# Editing a minibinder against a Rhizobium BON domain-containing protein

The target is a BON domain-containing protein from an unclassified Rhizobium.

Target sequence: MVFKPQTFHGDTPEIDEPAGSAGTEARVADALARAADLDATQVSVTEVDGAIVLGGMVLYPEEVAIAGDIAERVGGLPVRNTIRCQSETPRGARS

Starting minibinder: GLSEEEARREIERTLSDARGLLERTARRFGVSPELALRALADLRRIVDRALARGLSAEEALEILGDRHVEVKREFRREVEREAAAQ

The two are predicted to dock like this:
């Protein structure tokens, strides 16, 4: 069926990023999404040159710190927290 | 891992935290609190179904952790849709 089915076995695949920068980025993003006291649907996570950069928006100012603390615990890298708090203006005003 | 009692405590904490988020989000967007109650009921159903199948509390907690992301995402979409209709 597939020309190279053995590559799918994982015996000798080049698994480039399970523990690298993409892996850390995904772990942090997953941890933020799973936090029950935080709406992370508008939060972005990017690993840049050994640091985790948090961007996007949260609903309340205290959630900025919550997200930063999670990223520090899970990522094991320095965190640049650029998350903004969503204003109380109408939700469509920023589109 | 977690003991049965520790896992149950964590389930309750997760549901309590989720309730707070769901309720204040509905208030922030000016939509019916019933949307928050429905989403919370979905989360409770996930736990109840897992336990009824004989899974341990730790297994139910893991399922809740996976599924509440989807419930929160769907809730946010519904909230935004309802707010836009007002």
């Amino acid at each position: 069926m597939v020309f190279k089915p053995q590559t799918f076995h994982g015996d000798t695949p080049e698994i480039d990023e399970p523990a690298g920068s993409a892996g850390t980025e995904a772990r942090v993003a997953d941890a933020l999404a799973r936090a029950a006291d935080l709406d992370a649907t508008q939060v972005s996570v990017t690993e840049v040159d050994g640091a985790i950069v948090l961007g996007g928006m949260v609903l309340y100012p205290e959630e900025v710190a919550i997200a930063g603390d999670i990223a520090e615990r899970v990522g094991g890298l320095p965190v640049r927290n650029t998350i903004r708090c969503q204003s109380e203006t109408p939700r469509g005003a920023r589109s | 891992g977690l003991s049965e009692e520790e896992a149950r405590r964590e389930i309750e904490r997760t549901l309590s935290d989720a309730r707070g988020l769901l309720e204040r989000t509905a208030r922030r967007f000016g939509v019916s609190p019933e949307l928050a109650l429905r989403a919370l009921a979905d989360l409770r159903r996930i736990v109840d179904r897992a336990l009824a199948r004989g899974l341990s509390a730790e297994e139910a907690l893991e399922i809740l952790g996976d599924r509440h992301v989807e419930v929160k995402r769907e809730f946010r979409r519904e909230v935004e849709r309802e707010a836009a209709a007002q």

All structures and outcomes here are computer predictions of how the two chains might bind, not measurements.

## Binder helices 1 and 3

The first variant carried R24L, in helix 1 of the binder, and its computed binding went down relative to the starting design. That design therefore remained the template, meaning the best sequence so far and the one each new edit was made on and compared with. The edit traded a charged side chain for a hydrophobic one, but the model could not place either binder reliably on the target, so no contacts could explain the loss.

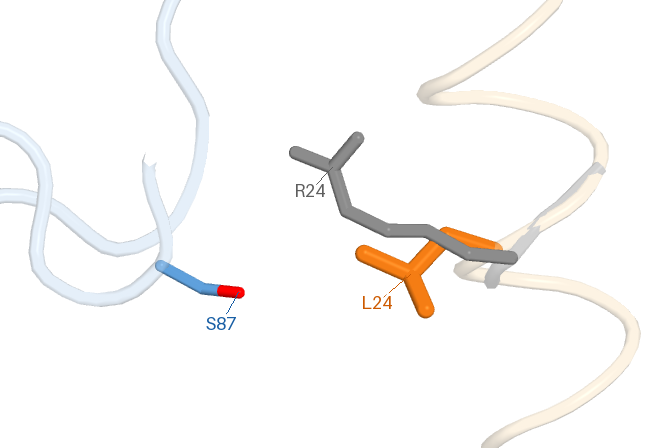
The binder's R24L edit near target S87, with the old binder overlaid on the new pose, the old side chain in gray, the new one in orange and the target in blue. These views use one predicted model apiece and draw its polar contacts as dashes; the text goes by what most predictions agree on, which may be fewer bonds.

T25Y, at the next position along the helix, was predicted to impair binding. Tyrosine offers much more surface than threonine, yet the placement of the binder stayed uncertain, and the edit was dropped.

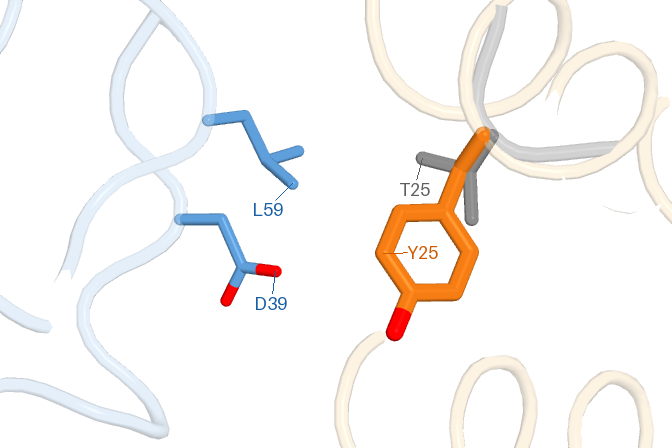
T25Y with target D39 and L59, the old binder superimposed on the new pose.

With R24A, predicted affinity was again lower. Neither leucine nor the much smaller alanine matched arginine here, although without a dependable complex it was unclear what the arginine contributed.

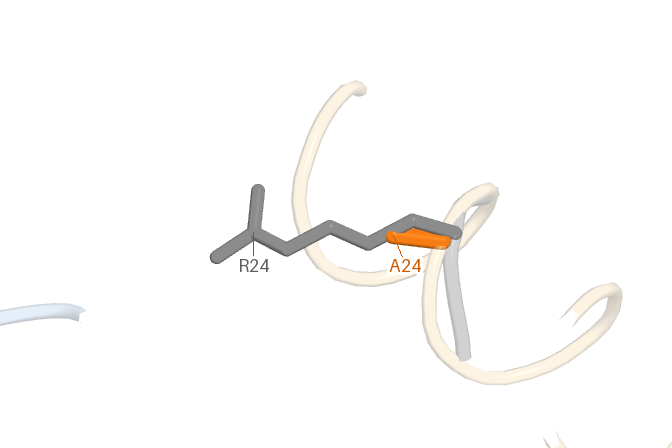
R24A with the old binder overlaid on the new pose and no target residue near enough to show.

In helix 3 of the binder, K72M made the modelled interface deteriorate. Methionine keeps roughly the length of lysine while giving up its charged amine. The docking was unresolved with either residue, so the loss could not be traced to a contact.

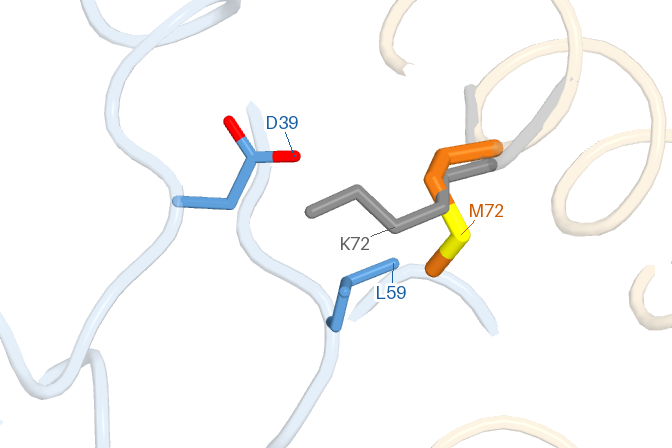
K72M with target D39 and L59, the old binder superimposed on the new pose.

Computed binding also went down with K72W. A bulky aromatic ring brought the binder no closer to a trustworthy placement than methionine had, and the lysine stayed.

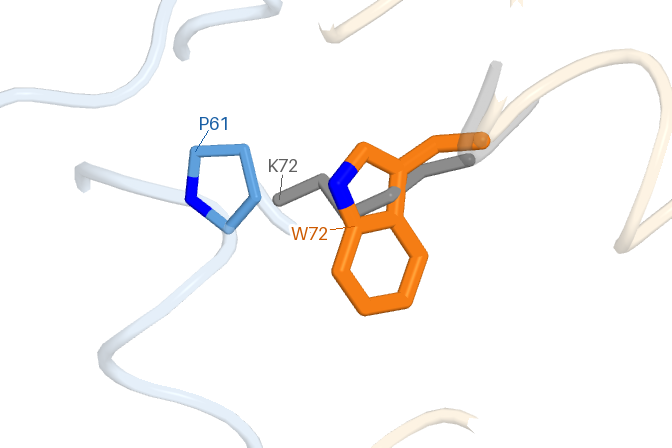
K72W with target P61, the old binder overlaid on the new pose.

The next variant, D66S, had lower predicted affinity. It replaced a negative charge on helix 3 with a small hydroxyl group, but again there was no settled interface to interpret. The starting design was still the template.

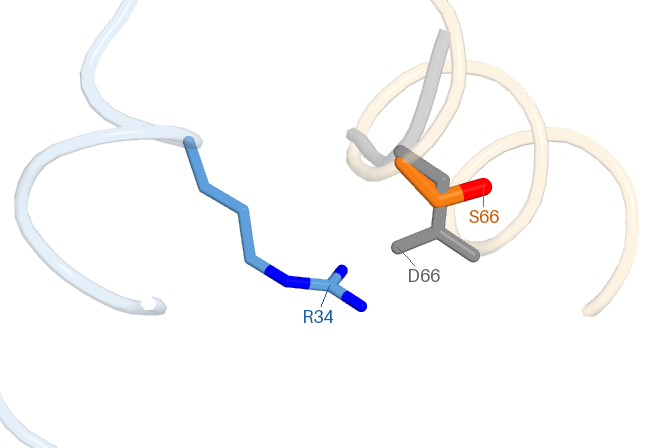
D66S with target R34, the old binder superimposed on the new pose.

## Binder position 14 and the far end of helix 3

T14Y, in helix 1, improved the modelled interface and was carried forward. With threonine, the binder had no well-defined place on the target. With tyrosine it had one, in which Y14 formed a hydrogen bond to the backbone of target R34 and rested against target A36, where a target helix gives way to a loop. Tyrosine plausibly suited this spot because its ring can cover a small nonpolar residue while holding a hydroxyl out toward exposed backbone.

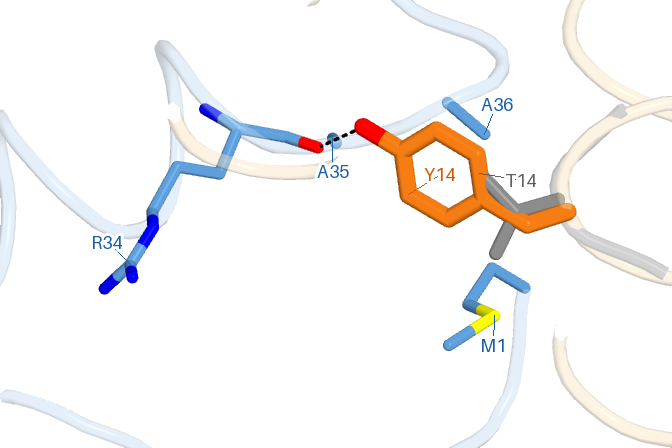
T14Y with target M1, R34, A35 and A36, the old binder overlaid on the new pose.

On this new template, R77A raised computed binding and was also kept. Neither arginine nor alanine at this helix 3 position touched the target consistently. Elsewhere, binder R24 came into contact with target E63. The benefit was probably indirect, perhaps through the tendency of alanine to favor a helix, but the contacts did not establish a cause.

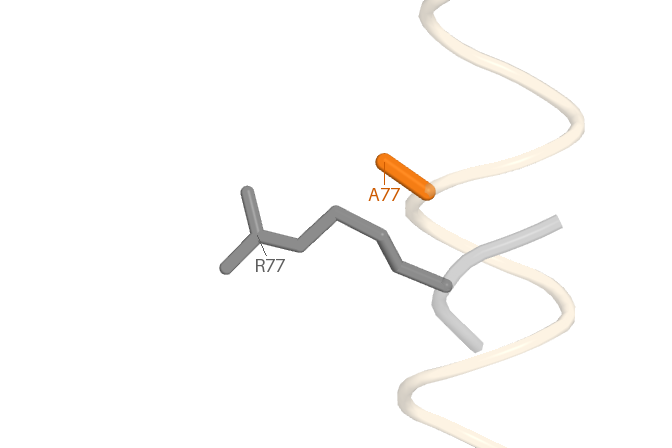
R77A, with no target residue close enough to appear.

Y14F was predicted to impair binding severely. The tyrosine had supplied both a hydrogen bond to the target's R34 backbone and contact with its A36, and with phenylalanine the model could no longer dock the binder with confidence. The two side chains differ only by a hydroxyl, which suggests that this group helped fix the binder in place and that a ring alone was not enough.

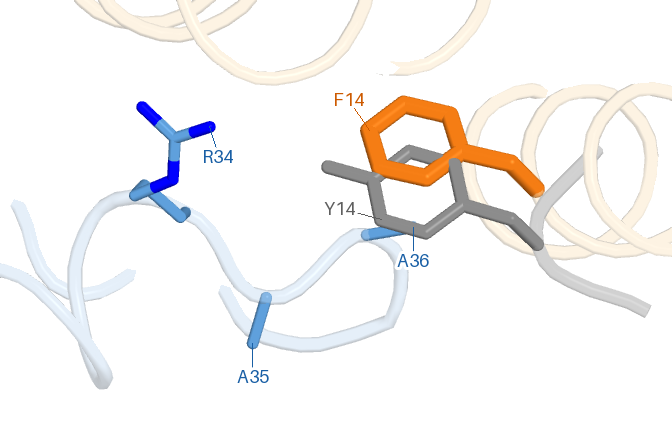
Y14F with target R34, A35 and A36.

With R76Y, in helix 3, predicted affinity was much lower. Binder R76 had formed a salt bridge with target D39. Tyrosine lay against target D39 and L59 but could not offer an opposite charge. Binder Y14 gained side-on contact with target R34, while binder R24 lost touch with target E63. The likely lesson is that a ring beside an acidic residue is a poor substitute for a charge partner, so the arginine stayed.

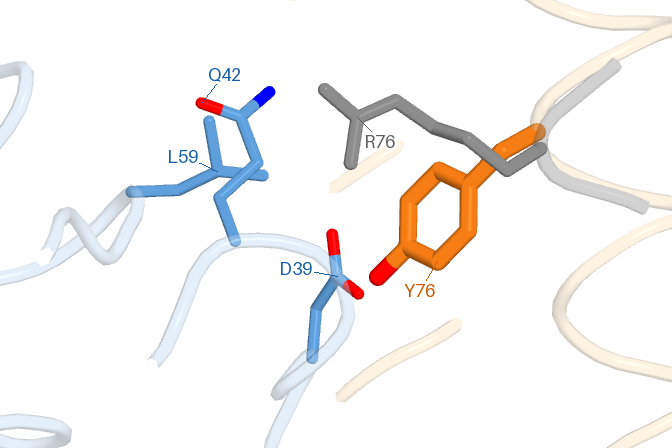
R76Y with target D39, Q42 and L59.

## Around target R34

G65Y, in helix 3 of the binder, improved the modelled interface greatly and joined T14Y and R77A in the template. Glycine had only grazed target R34, whereas tyrosine settled against it. An aromatic ring is a good partner for the long, flat-ended side chain of arginine, and replacing glycine also tends to steady a helix. Either effect may have contributed.

Contacts changed elsewhere too. Binder R76 gained a hydrogen bond to target Q86, binder D17 moved off target D37, and binder R24 lost its contact and salt bridge with target E63. That salt bridge was evidently not required for a better prediction.

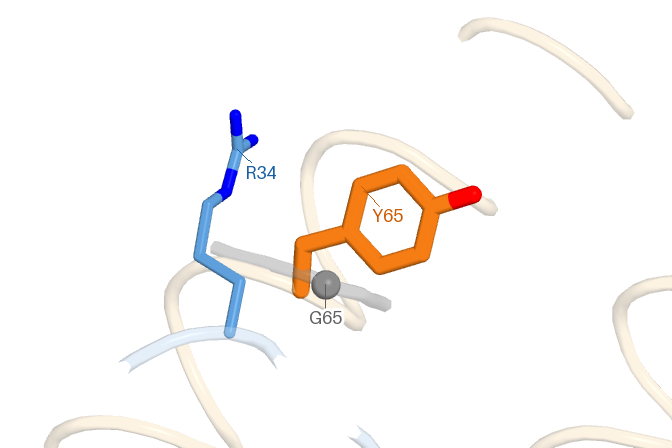
G65Y with target R34.

Computed binding went down sharply with Y14N. The binder's tyrosine had been hydrogen-bonded to the backbone of target R34 and had covered target A35 and A36, but asparagine only brushed R34 and A36. Binder R24 and H68 lost their hydrogen bonds to the backbone of target D37 and A36, respectively, and binder V69 came away from target R34. New contacts did not compensate: binder R24 formed a salt bridge with target E62, and binder T25 and R28 met target L59.

Taken with the threonine and phenylalanine results, this suggested that position 14 needed reach and hydrogen bonding together. The short polar residues lacked the first, and phenylalanine lacked the second.

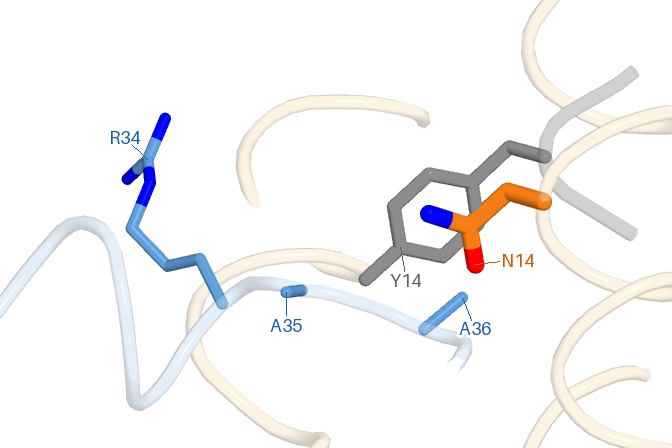
Y14N with target R34, A35 and A36.

Y65R lowered predicted affinity, so the tyrosine was retained. Arginine still lay against target R34, but the surrounding changes seen with G65Y were reversed. Binder R76 lost its hydrogen bond to target Q86, binder D17 returned to target D37, and binder R24 regained its contact and salt bridge with target E63. Simply reaching R34 was apparently not the whole benefit of tyrosine. A neutral ring probably made a better neighbor for it than another positive charge.

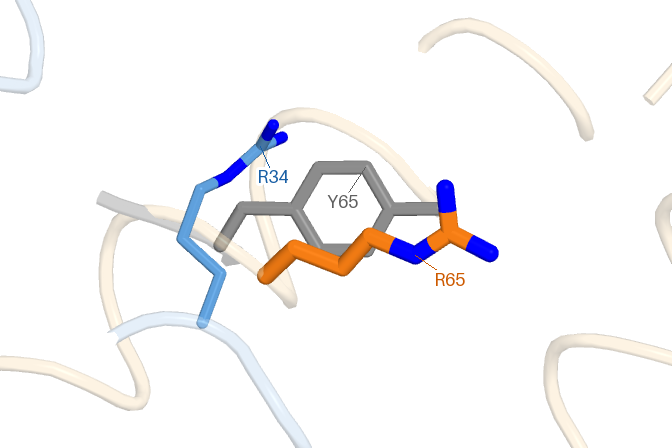
Y65R with target R34.

## The target loops at L59 and A35 to D39

F29H, in helix 1 of the binder, caused the modelled interface to deteriorate markedly. Phenylalanine had sat against target L59, while histidine made only glancing contact with target Y60. The binder shifted on the target, and its R24 lost both its contact with target Y60 and the hydrogen bond from its own backbone to that residue. A smaller, more polar ring was probably a poor match for the hydrophobic leucine, and this edit was discarded.

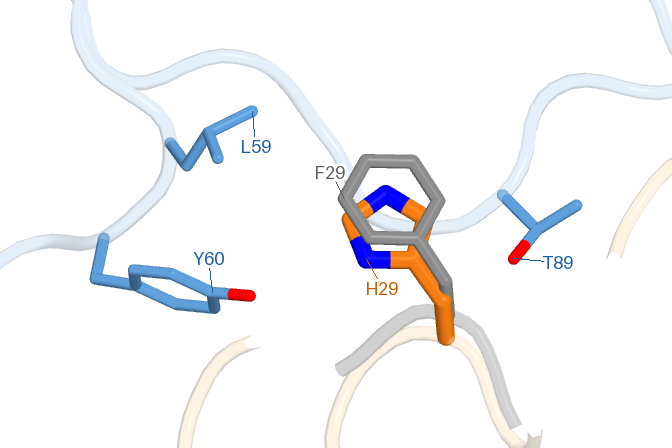
F29H with target L59, Y60 and T89, the old binder overlaid on the new pose.

V69A, in helix 3, was predicted to impair binding. Valine had touched target A33 and R34, at the end of the helix leading into the A35 loop, and alanine reached only A33. Binder D17 lost contact with target A36, binder R73 met target T41, and binder D66 came close to target D30, which has the same charge. The branched valine seemed to fill space that alanine could not, and the new proximity of acidic groups may have added to the cost.

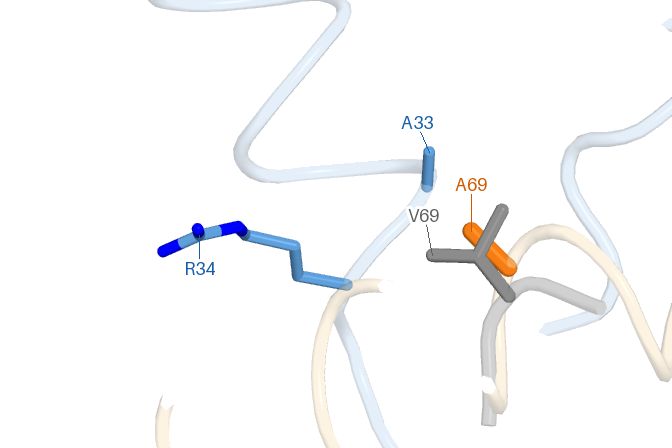
V69A with target A33 and R34.

K72M was then tried on the current template, and computed binding went down steeply. This time there were contacts to read. Binder K72 had formed hydrogen bonds to the backbone of target A33, A35 and L38, and with methionine the binder no longer had a reliable placement. A lysine amine can donate hydrogen bonds to the carbonyl oxygens exposed where a helix ends and the chain turns. Methionine cannot, which probably explains why similar length was not enough.

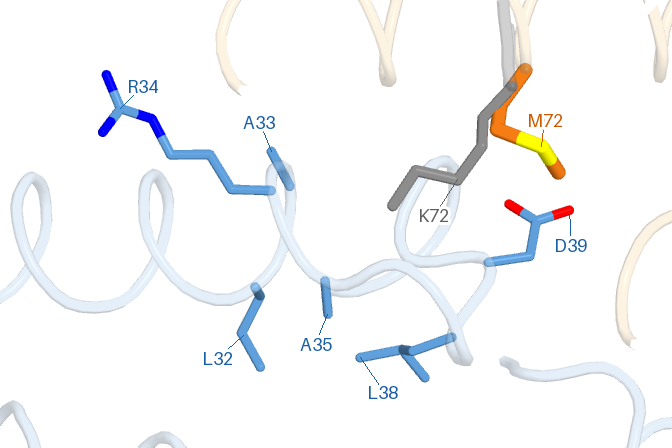
K72M with target L32, A33, R34, A35, L38 and D39.

With F29L, predicted affinity was far lower. Leucine contacted target L59 just as phenylalanine had, so the contacts alone did not explain the size of the drop. Since histidine had also fared badly, the position may need a side chain that is both large and nonpolar, with the broad face that phenylalanine provides.

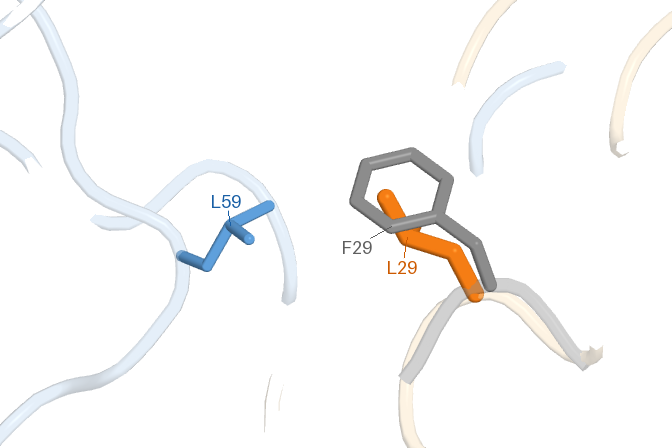
F29L with target L59, the old binder superimposed on the new pose.

L21F, in helix 1, made the modelled interface deteriorate substantially. Leucine had nestled along target D37, L38 and D39, whereas phenylalanine touched only D37. Binder D17 lost contact with target A36, binder R24 lost its hydrogen bond to the backbone of target D37, and binder V69 left target R34. In exchange, binder Y14 leaned on target R34 and binder T25 formed a hydrogen bond to target Y60. The larger, rigid ring probably fitted the loop poorly and disturbed the contacts around it, so the leucine stayed.

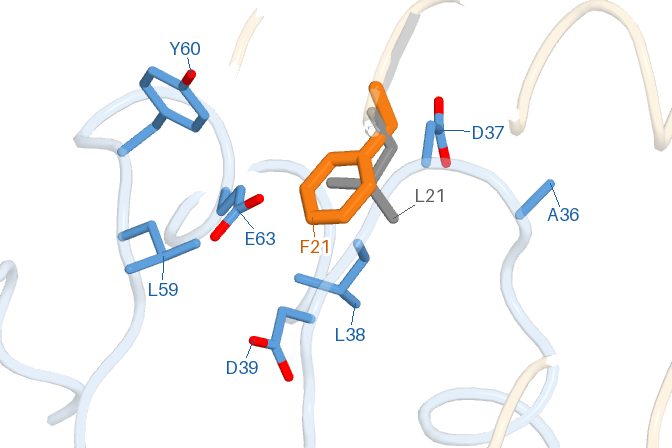
L21F with target A36, D37, L38, D39, L59, Y60 and E63.

## The interface as a whole

The best design was the template carrying T14Y, R77A and G65Y. Its predicted binding was far better than that of the starting design, and the model was confident in its interface.

Final minibinder: GLSEEEARREIERYLSDARGLLERTARRFGVSPELALRALADLRRIVDRALARGLSAEEALEILYDRHVEVKREFRAEVEREAAAQ

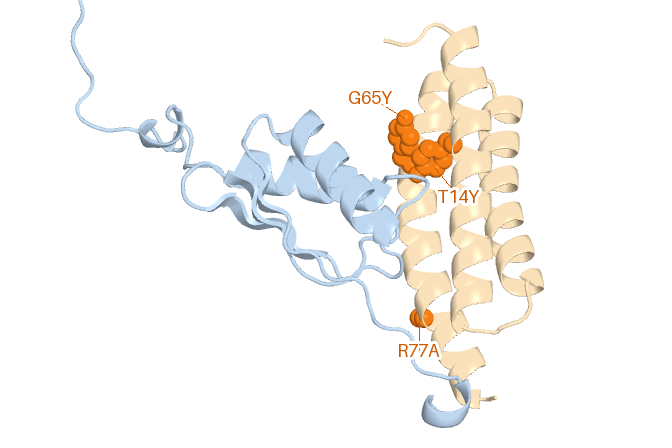
The complete final complex, with the target in pale blue, the binder in pale orange and the side chains that differ from the start as orange spheres.

The predictions favor a binder whose helices 1 and 3 grip the target from A33 to D39, making extensive use of its exposed backbone. They favor tyrosine at binder position 14, for its reach and its hydrogen bond to the R34 backbone, and lysine at 72, for hydrogen bonds to the backbone of A33, A35 and L38. The target's R34 is best accompanied by tyrosine at binder position 65 and valine at 69. Along the rest of the loop, the preferred binder residues are leucine at 21 and arginine at 76, whose positive charge pairs with target D39. Target L59 favors phenylalanine at binder position 29. Alanine was preferred over arginine at binder position 77, though it made no steady contact.

Other binder residues completed the modelled interface. E62 and D66 formed salt bridges with target R34, and H68 formed a hydrogen bond to the backbone of target A36. R24 engaged target D37 and Y60, while R28 reached target Y60 and Q86 to E88. None of these binder positions was edited once the complex was well defined, so their individual importance is less certain.

The predictions argue against removing the hydrogen-bonding or charged groups at binder positions 14, 72 and 76, shrinking the side chains at 14, 29 and 69, enlarging the one at 21, or placing a positive charge at 65. On this target, even a chemically conservative swap could carry a large predicted cost when it removed a well-placed polar group or changed the fit of a nonpolar one.